Mutations in an antibody Fv modelled against a PRC-barrel domain-containing protein

An aspartate in a short acidic loop, flanked by strands that mix hydrophobic and charged side chains, is the most distinctive residue of the site considered here. The target is a PRC-barrel domain-containing protein from Ermolyevavirinae, possibly a single domain of it, and the binder is an antibody Fv. All structures and effects on binding described here are computed predictions, and none was measured in a laboratory.

Target sequence: MNKFKCVASSIRPDRNGNAFTLESIKKFENLEKPILVNYDQSRVVGRVTDAEVVDGKLIVSGELVVDITDLFVAPSFRSIDAYVEPDSDTLVHTNIEVMSYGLTTSHSDYEATPVEFLKED

Starting design: VH: EVQLVQSGAEVKKPGESLKISCKGSGYTFEDYNIGWVRQMPGKGLEWMGMIDPEDSKIYYSEKFKVQVTISADKSISTAYLQWSSLKASDTAMYYCARLTSGLPQFILYWGQGTLVTVSS VL: DIVMTQTPLSLSVTPGQPASISCRSSQSLIDSFGQNSLHWYLQKPGQSPQLLIYEDLTRLSGVPDRFSGSGSGTDFTLKISRVEAEDVGVYYCMQHQDYLRTFGQGTKVEIK

Predicted starting complex, target first:
Amino acid sequence: MNKFKCVASSIRPDRNGNAFTLESIKKFENLEKPILVNYDQSRVVGRVTDAEVVDGKLIVSGELVVDITDLFVAPSFRSIDAYVEPDSDTLVHTNIEVMSYGLTTSHSDYEATPVEFLKED
Amino acid sequence: EVQLVQSGAEVKKPGESLKISCKGSGYTFEDYNIGWVRQMPGKGLEWMGMIDPEDSKIYYSEKFKVQVTISADKSISTAYLQWSSLKASDTAMYYCARLTSGLPQFILYWGQGTLVTVSS
Amino acid sequence: DIVMTQTPLSLSVTPGQPASISCRSSQSLIDSFGQNSLHWYLQKPGQSPQLLIYEDLTRLSGVPDRFSGSGSGTDFTLKISRVEAEDVGVYYCMQHQDYLRTFGQGTKVEIK
């Protein structure tokens, strides 16, 4: 298992016109969740073992079975409640249920960073 | 304040042509797709198609592809629905709708509707 | 085209009682993000349609919590836990899986 860290998401509206409130993105904090390929529960490739929201960014760390760079860890959630910003048509998710994370080469969040693999001591 | 204002009700005879309009205001018209929805008297909603006003690309529902022409003039922020030869079966309420710019696209803003009556 | 089939086409409900509307698609509506490409609209008498449920589950602001969506793939349900007089109208499911949209036939909800 390869230890990693990255920014998974943020409260900034993403490229698809979706955003979290601070309250909703904080629901990812302190939860351990699997990292999946194509959101397929049978294709687990790691776990997020720590998640914290700092300065509106969801920072995650954990373990992956791969050591390939230029990949992203993106949150997966069910949106229960949302509102639409009148001026921008941004869909703002206010109440969510945390599901998992996805390993992907494609990301919608402007603040997301590629997986950074951590050195062993 | 996004608004879609449609042209007024029409009473026509079979065989006549018709062009109804939908004017968008309160936003950048060419940045958003405009769709058309038919509702026949006492019937449900039917998606007719949509246009991207930026490049004039049109996506027709198969049922309506040869029955109507969808167009837009972005210089006056207006979308159009047009018939070359009306039939009695074209009697319906017609709504325009602005789709959102995100993914997936959905509809928050509808025109007030244009009632078209075609009778001999 | 994707065919959307709603059942029932008409409901008459005693105020305060639950209502359930089913919508079935002719093919899976799961998109490349794992979301169901399905919305629920309400058309109140004499009004343009309004969006109630986004992507089968998500209530928009101003929609009462007595409304809930569920389902996946091809089978979807809209539930109203306690029907009120203001809920009268015609409910439509709509798929939006590509450039084409398709409405269900509509379900008319009335108060007994």

Numbering is sequential along each chain. Binder residues carry the label VH or VL, and unlabelled residues belong to the target.

The first mutant, VH F106L/VL R59K, scores below the starting design. It replaces an aromatic ring in CDR-H3 with a smaller aliphatic group and exchanges one positive side chain for another in CDR-L2. Neither design is placed reliably on the target, so contacts cannot explain the difference, and the starting design is retained.

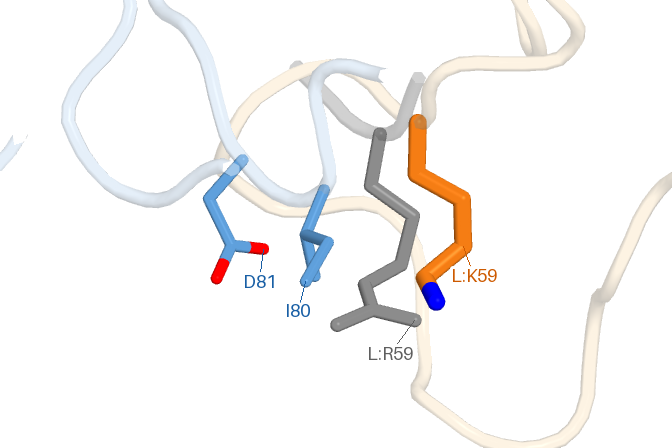
VL R59K is shown with target Ile80 and Asp81, with the old side chain in gray, the new one in orange and target residues in blue. Dashes in these pictures mark polar contacts in a single prediction; the text counts only contacts that most of the models share.

VH Y32R scores far above the starting design and becomes the best design so far. With tyrosine at this CDR-H1 position there was no dependable pose, whereas arginine forms a salt bridge with Asp89 and a hydrogen bond to the backbone of Asp87. A long, positive side chain complements this acidic loop and probably anchors the Fv there.

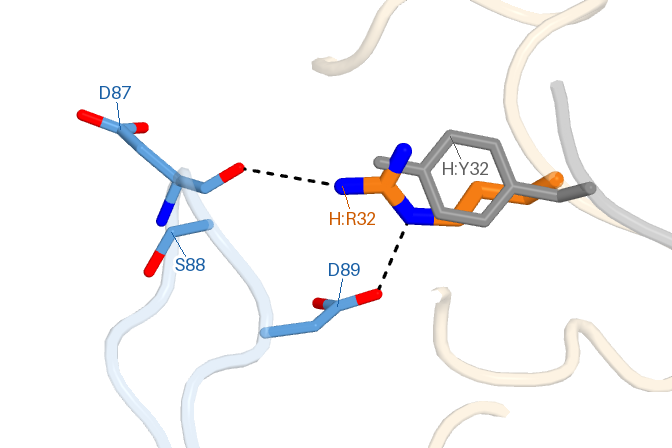
VH Y32R is shown with target Asp87, Ser88 and Asp89.

With VH Y109F, predicted affinity is lower than for the best design so far, and the tyrosine stays. VH Tyr109 in CDR-H3 only grazes Pro86, and phenylalanine makes no lasting contact. The hydroxyl appears useful, although so faint a contact does not explain why.

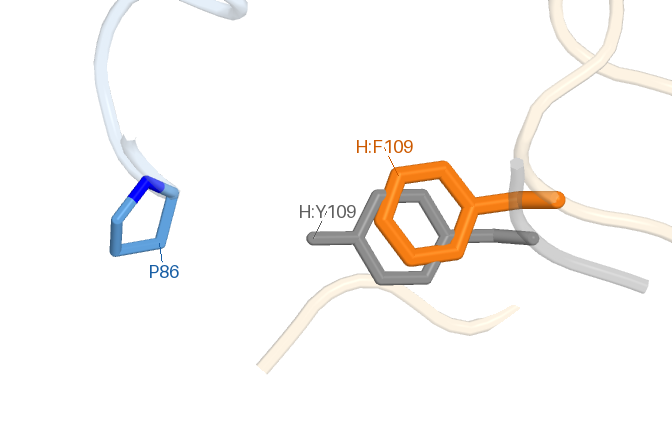
VH Y109F is shown with target Pro86.

VH T100R/VL T58Q scores far below the best design so far and is discarded. VH Thr100 in CDR-H3 rests against Asp89, while VL Thr58 in CDR-L2 hydrogen-bonds to the Ser79 backbone and fits against Ser79, Asp81 and Ala82. The mutant cannot be positioned with confidence. Longer side chains may crowd either site, but their effects are not separated here.

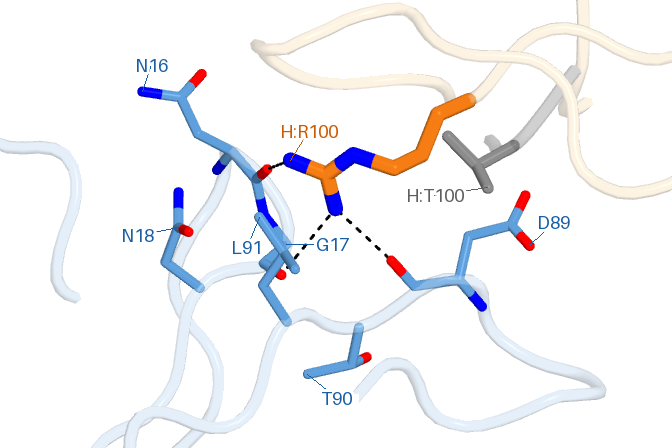
VH T100R is shown with target Asn16, Gly17, Asn18, Asp89, Thr90 and Leu91.

VL T58R, made alone, gives much lower predicted affinity and is not kept. The close fit of threonine along Ser79, Asp81 and Ala82 gives way to an uncertain pose. Although nearby Asp81 might attract an arginine, the result suggests that a small side chain able to hydrogen-bond to the strand matters more than added charge.

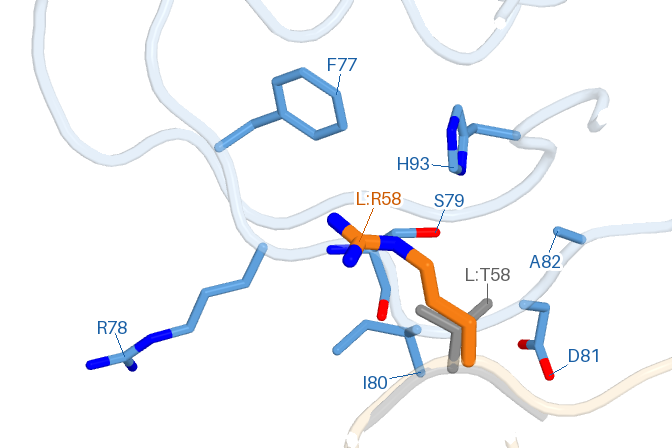
VL T58R, laid onto the earlier design's pose, is shown with target Phe77 through Ala82 and His93.

VH G102N scores about level with the best design so far, so glycine remains. In CDR-H3, the glycine brushes Asn16 and Gly17, and asparagine settles more fully against Gly17. There seems to be room for a side chain, but filling it brings no evident benefit.

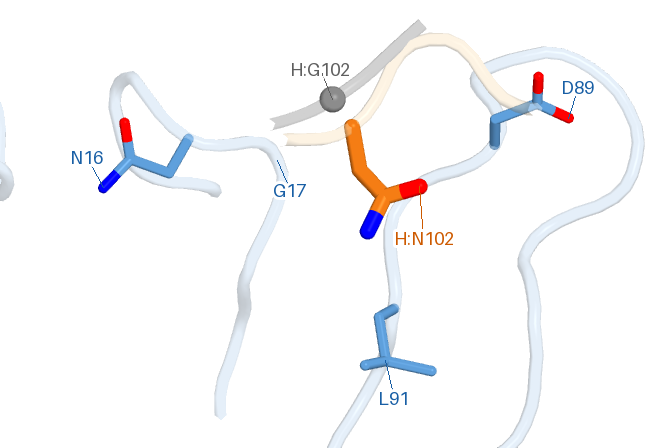
VH G102N is shown with target Asn16, Gly17, Asp89 and Leu91.

For VL F33D/L57T, predicted affinity is higher, and both mutations are carried forward. VL residue 33 in CDR-L1 only skims Asn16 and Tyr39, whether phenylalanine or aspartate. In CDR-L2, VL Thr57 keeps the leucine's contact with Arg78 and adds a hydrogen bond to the Ser79 backbone, while elsewhere VH Phe106 loses its packing against Val84. The new bond to the strand is a plausible source of the gain, though neither mutation is tested alone.

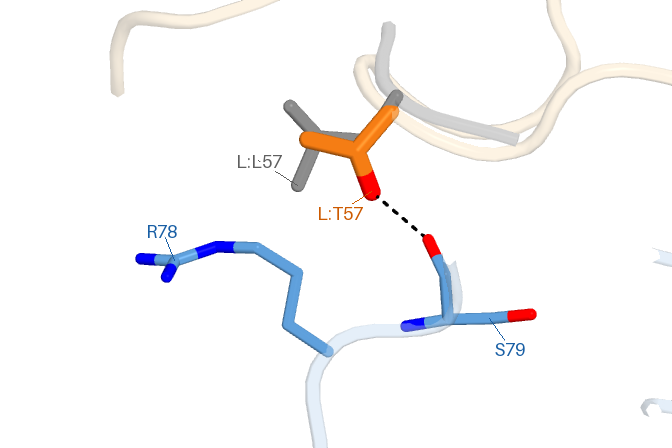
VL L57T is shown with target Arg78 and Ser79.

VH L103N scores above that double mutant and becomes the best design so far. The main chain at this CDR-H3 position hydrogen-bonds to the Asn16 backbone both before and after, but asparagine also lies against Asn16. An amide probably suits this polar loop better than a hydrophobic leucine does.

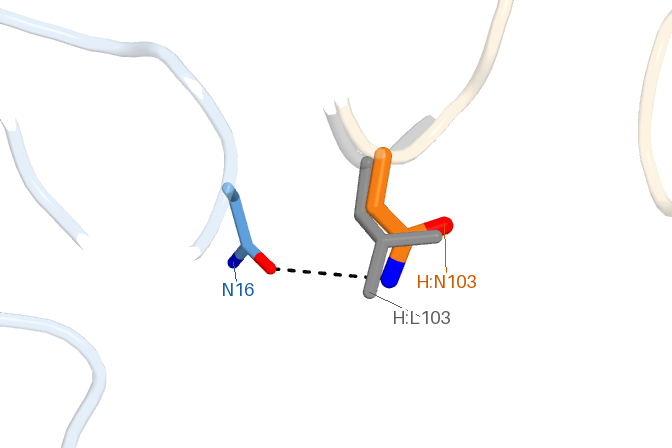
VH L103N is shown with target Asn16.

VH S101K leaves predicted affinity essentially unchanged and is not adopted. Lysine gives up the serine's hydrogen bond to the Ser88 backbone but preserves the bond from the CDR-H3 main chain to Asp89. The serine's bond may be dispensable, or a positive charge near the acidic loop may offset its loss.

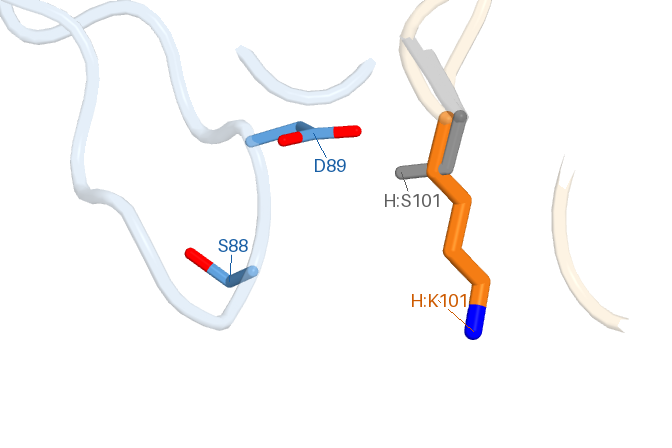
VH S101K is shown with target Ser88 and Asp89.

The mutant VH R32Y/T100L scores far below the best design so far and is set aside. The restored tyrosine scarcely reaches Asp89, and the arginine's salt bridge and its bond to Asp87 are gone, as are the bonds from VH Ser101 to Ser88 and Asp89. Packing is gained meanwhile: VH Leu100 meets Leu91 as well as Asp89, VH Phe106 reaches Leu91, and VL Tyr54 meets Ala82 and His93. Taken with the earlier VH Y32R result, this suggests that extra packing cannot replace the polar hold on the acidic loop.

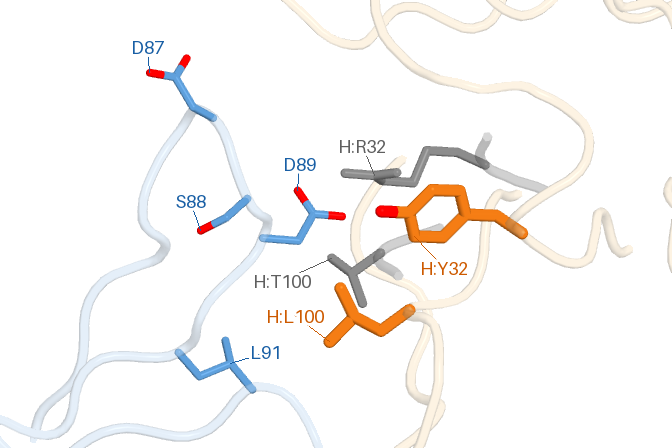
VH R32Y/T100L is shown with target Asp87, Ser88, Asp89 and Leu91.

With VH T100E/VL S61L, predicted affinity is much lower, and neither mutation is kept. Beforehand, VH Thr100 sits against Asp89, and VL Ser61 in CDR-L2 contacts Tyr83 and shares a backbone hydrogen bond with Ala82. Afterward, no reliable pose emerges. Glutamate may be repelled by Asp89 and leucine may crowd Tyr83, but either mutation could account for the loss.

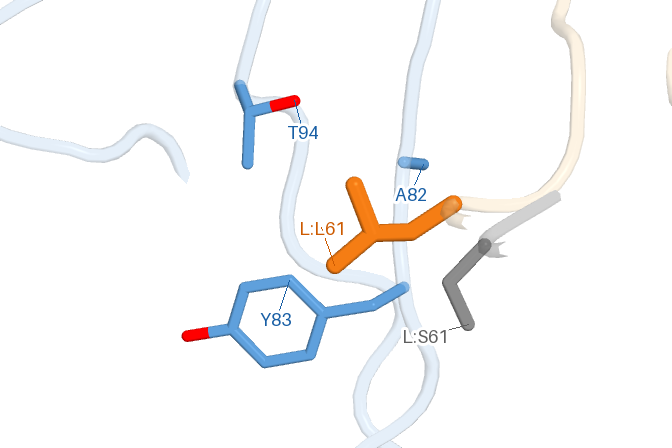
VL S61L, laid onto the earlier design's pose, is shown with target Ala82, Tyr83 and Thr94.

VH R98Y scores far below the best design so far, so arginine is retained. VH Arg98, at the base of CDR-H3, forms its own salt bridge with Asp89, and with a neutral tyrosine the placement of the Fv becomes uncertain. VH Arg32 alone apparently does not suffice, although VH Arg98 may also support the shape of CDR-H3.

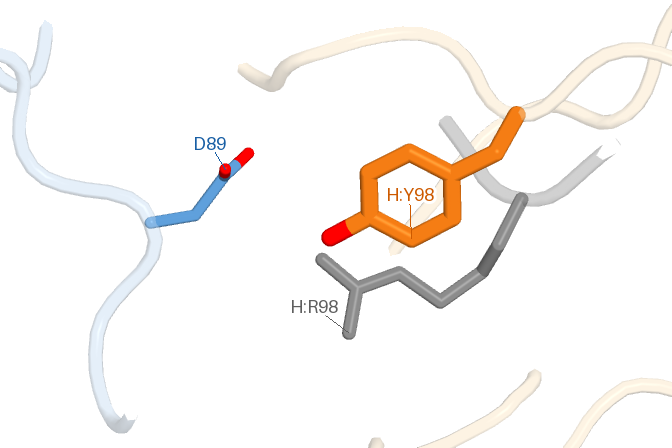
VH R98Y is shown with target Asp89.

VL G34K makes no appreciable difference to predicted affinity and is not carried forward. The CDR-L1 glycine lightly touches Tyr39, and lysine lies more closely against it. As at VH position 102, added contact with a loop does not by itself improve the design.

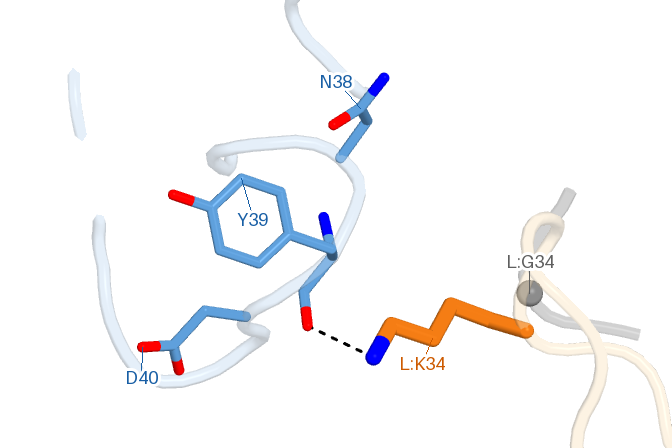
VL G34K is shown with target Asn38, Tyr39 and Asp40.

VL Y54L yields higher predicted affinity and becomes the best design so far. Tyrosine and leucine at this framework position both contact Leu91, so the differences lie elsewhere. The VH Asn103 backbone gains a hydrogen bond to Asn18, VH Phe106 comes against Leu91, and VL Gln35 bonds to the Phe77 backbone, while VH Ser101 loses its bond to Ser88. The smaller side chain may let neighboring loops settle closer while preserving the hydrophobic contact.

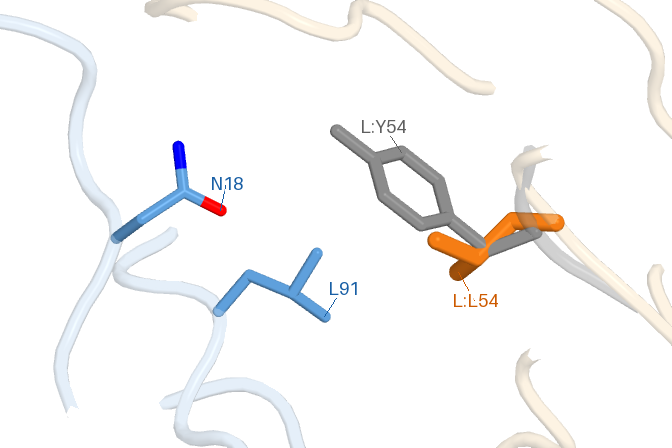
VL Y54L is shown with target Asn18 and Leu91.

VH T100F/P104K scores below this design and is dropped. Phenylalanine extends the threonine's contact with Asp89 to Gly17 and Leu91. Also in CDR-H3, the proline grazes Asn18 and Leu91, and lysine grazes only Asn18. VH Arg32 gains packing against Asp89, but the VH Ser101 backbone loses its bond to that residue. VH Asn103 trades its backbone pairing and packing with Asn16 for a different hydrogen bond to it. The bulkier ring or the loss of proline's rigidity may shift the CDR-H3 main chain.

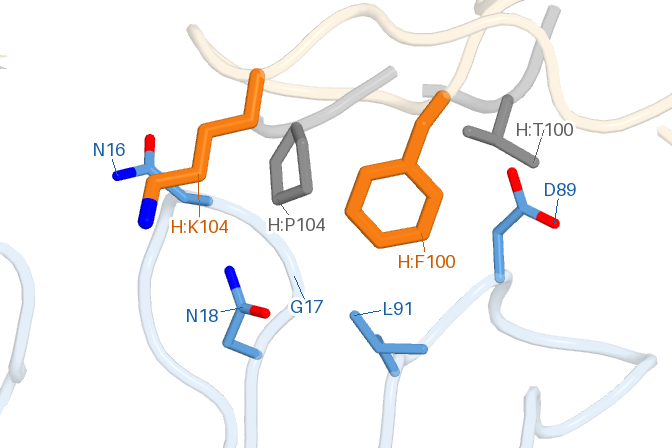
VH T100F/P104K is shown with target Asn16, Gly17, Asn18, Asp89 and Leu91.

The best design overall combines VH Y32R/L103N with VL F33D/Y54L/L57T. It scores far above the starting design, and its interface is predicted with confidence.

Final design: VH: EVQLVQSGAEVKKPGESLKISCKGSGYTFEDRNIGWVRQMPGKGLEWMGMIDPEDSKIYYSEKFKVQVTISADKSISTAYLQWSSLKASDTAMYYCARLTSGNPQFILYWGQGTLVTVSS VL: DIVMTQTPLSLSVTPGQPASISCRSSQSLIDSDGQNSLHWYLQKPGQSPQLLILEDTTRLSGVPDRFSGSGSGTDFTLKISRVEAEDVGVYYCMQHQDYLRTFGQGTKVEIK

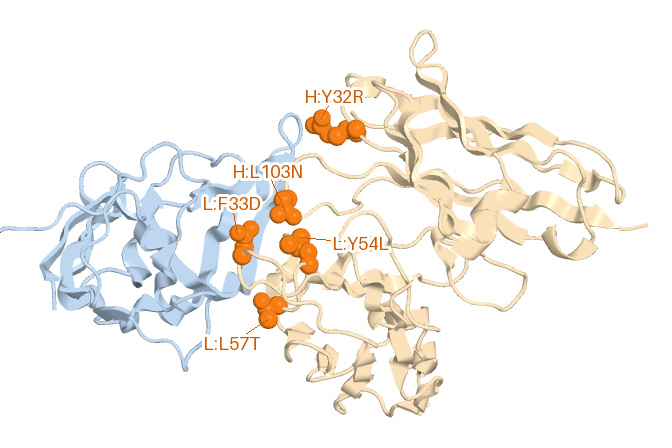
The final complex is shown with the target in pale blue, the binder in pale orange and side chains that differ from the start as orange spheres.

The predictions favor a binder that meets the acidic loop with positive charge. VH Arg32 and VH Arg98 both pair with Asp89, supported by the compact VH Thr100 and the VH Ser101 backbone. They also favor a CDR-L2 that runs along the strand from Arg78 to Tyr83. There, the small hydroxyl-bearing VL Thr57 and VL Thr58 bond to Ser79, VL Arg59 pairs with the backbone of Ile80 and Ala82 and forms a salt bridge with Asp81, and VL Ser61 continues the backbone pairing. Hydrophobic side chains suit Val84 and Leu91, which are covered by VH Phe106, VH Leu108 and VL Leu54, with leucine preferred to tyrosine at that last position. The polar VH Asn103 suits Asn16 and Asn18.

The predictions argue against replacing either VH arginine with tyrosine, placing a long side chain at VL position 58, or removing the hydroxyl of VH Tyr109. Larger residues at VH position 100 also call for caution, although each is tested only alongside another mutation. Added packing is not favored when it comes at the cost of the salt bridges or main-chain hydrogen bonds that hold the binder to Asp89.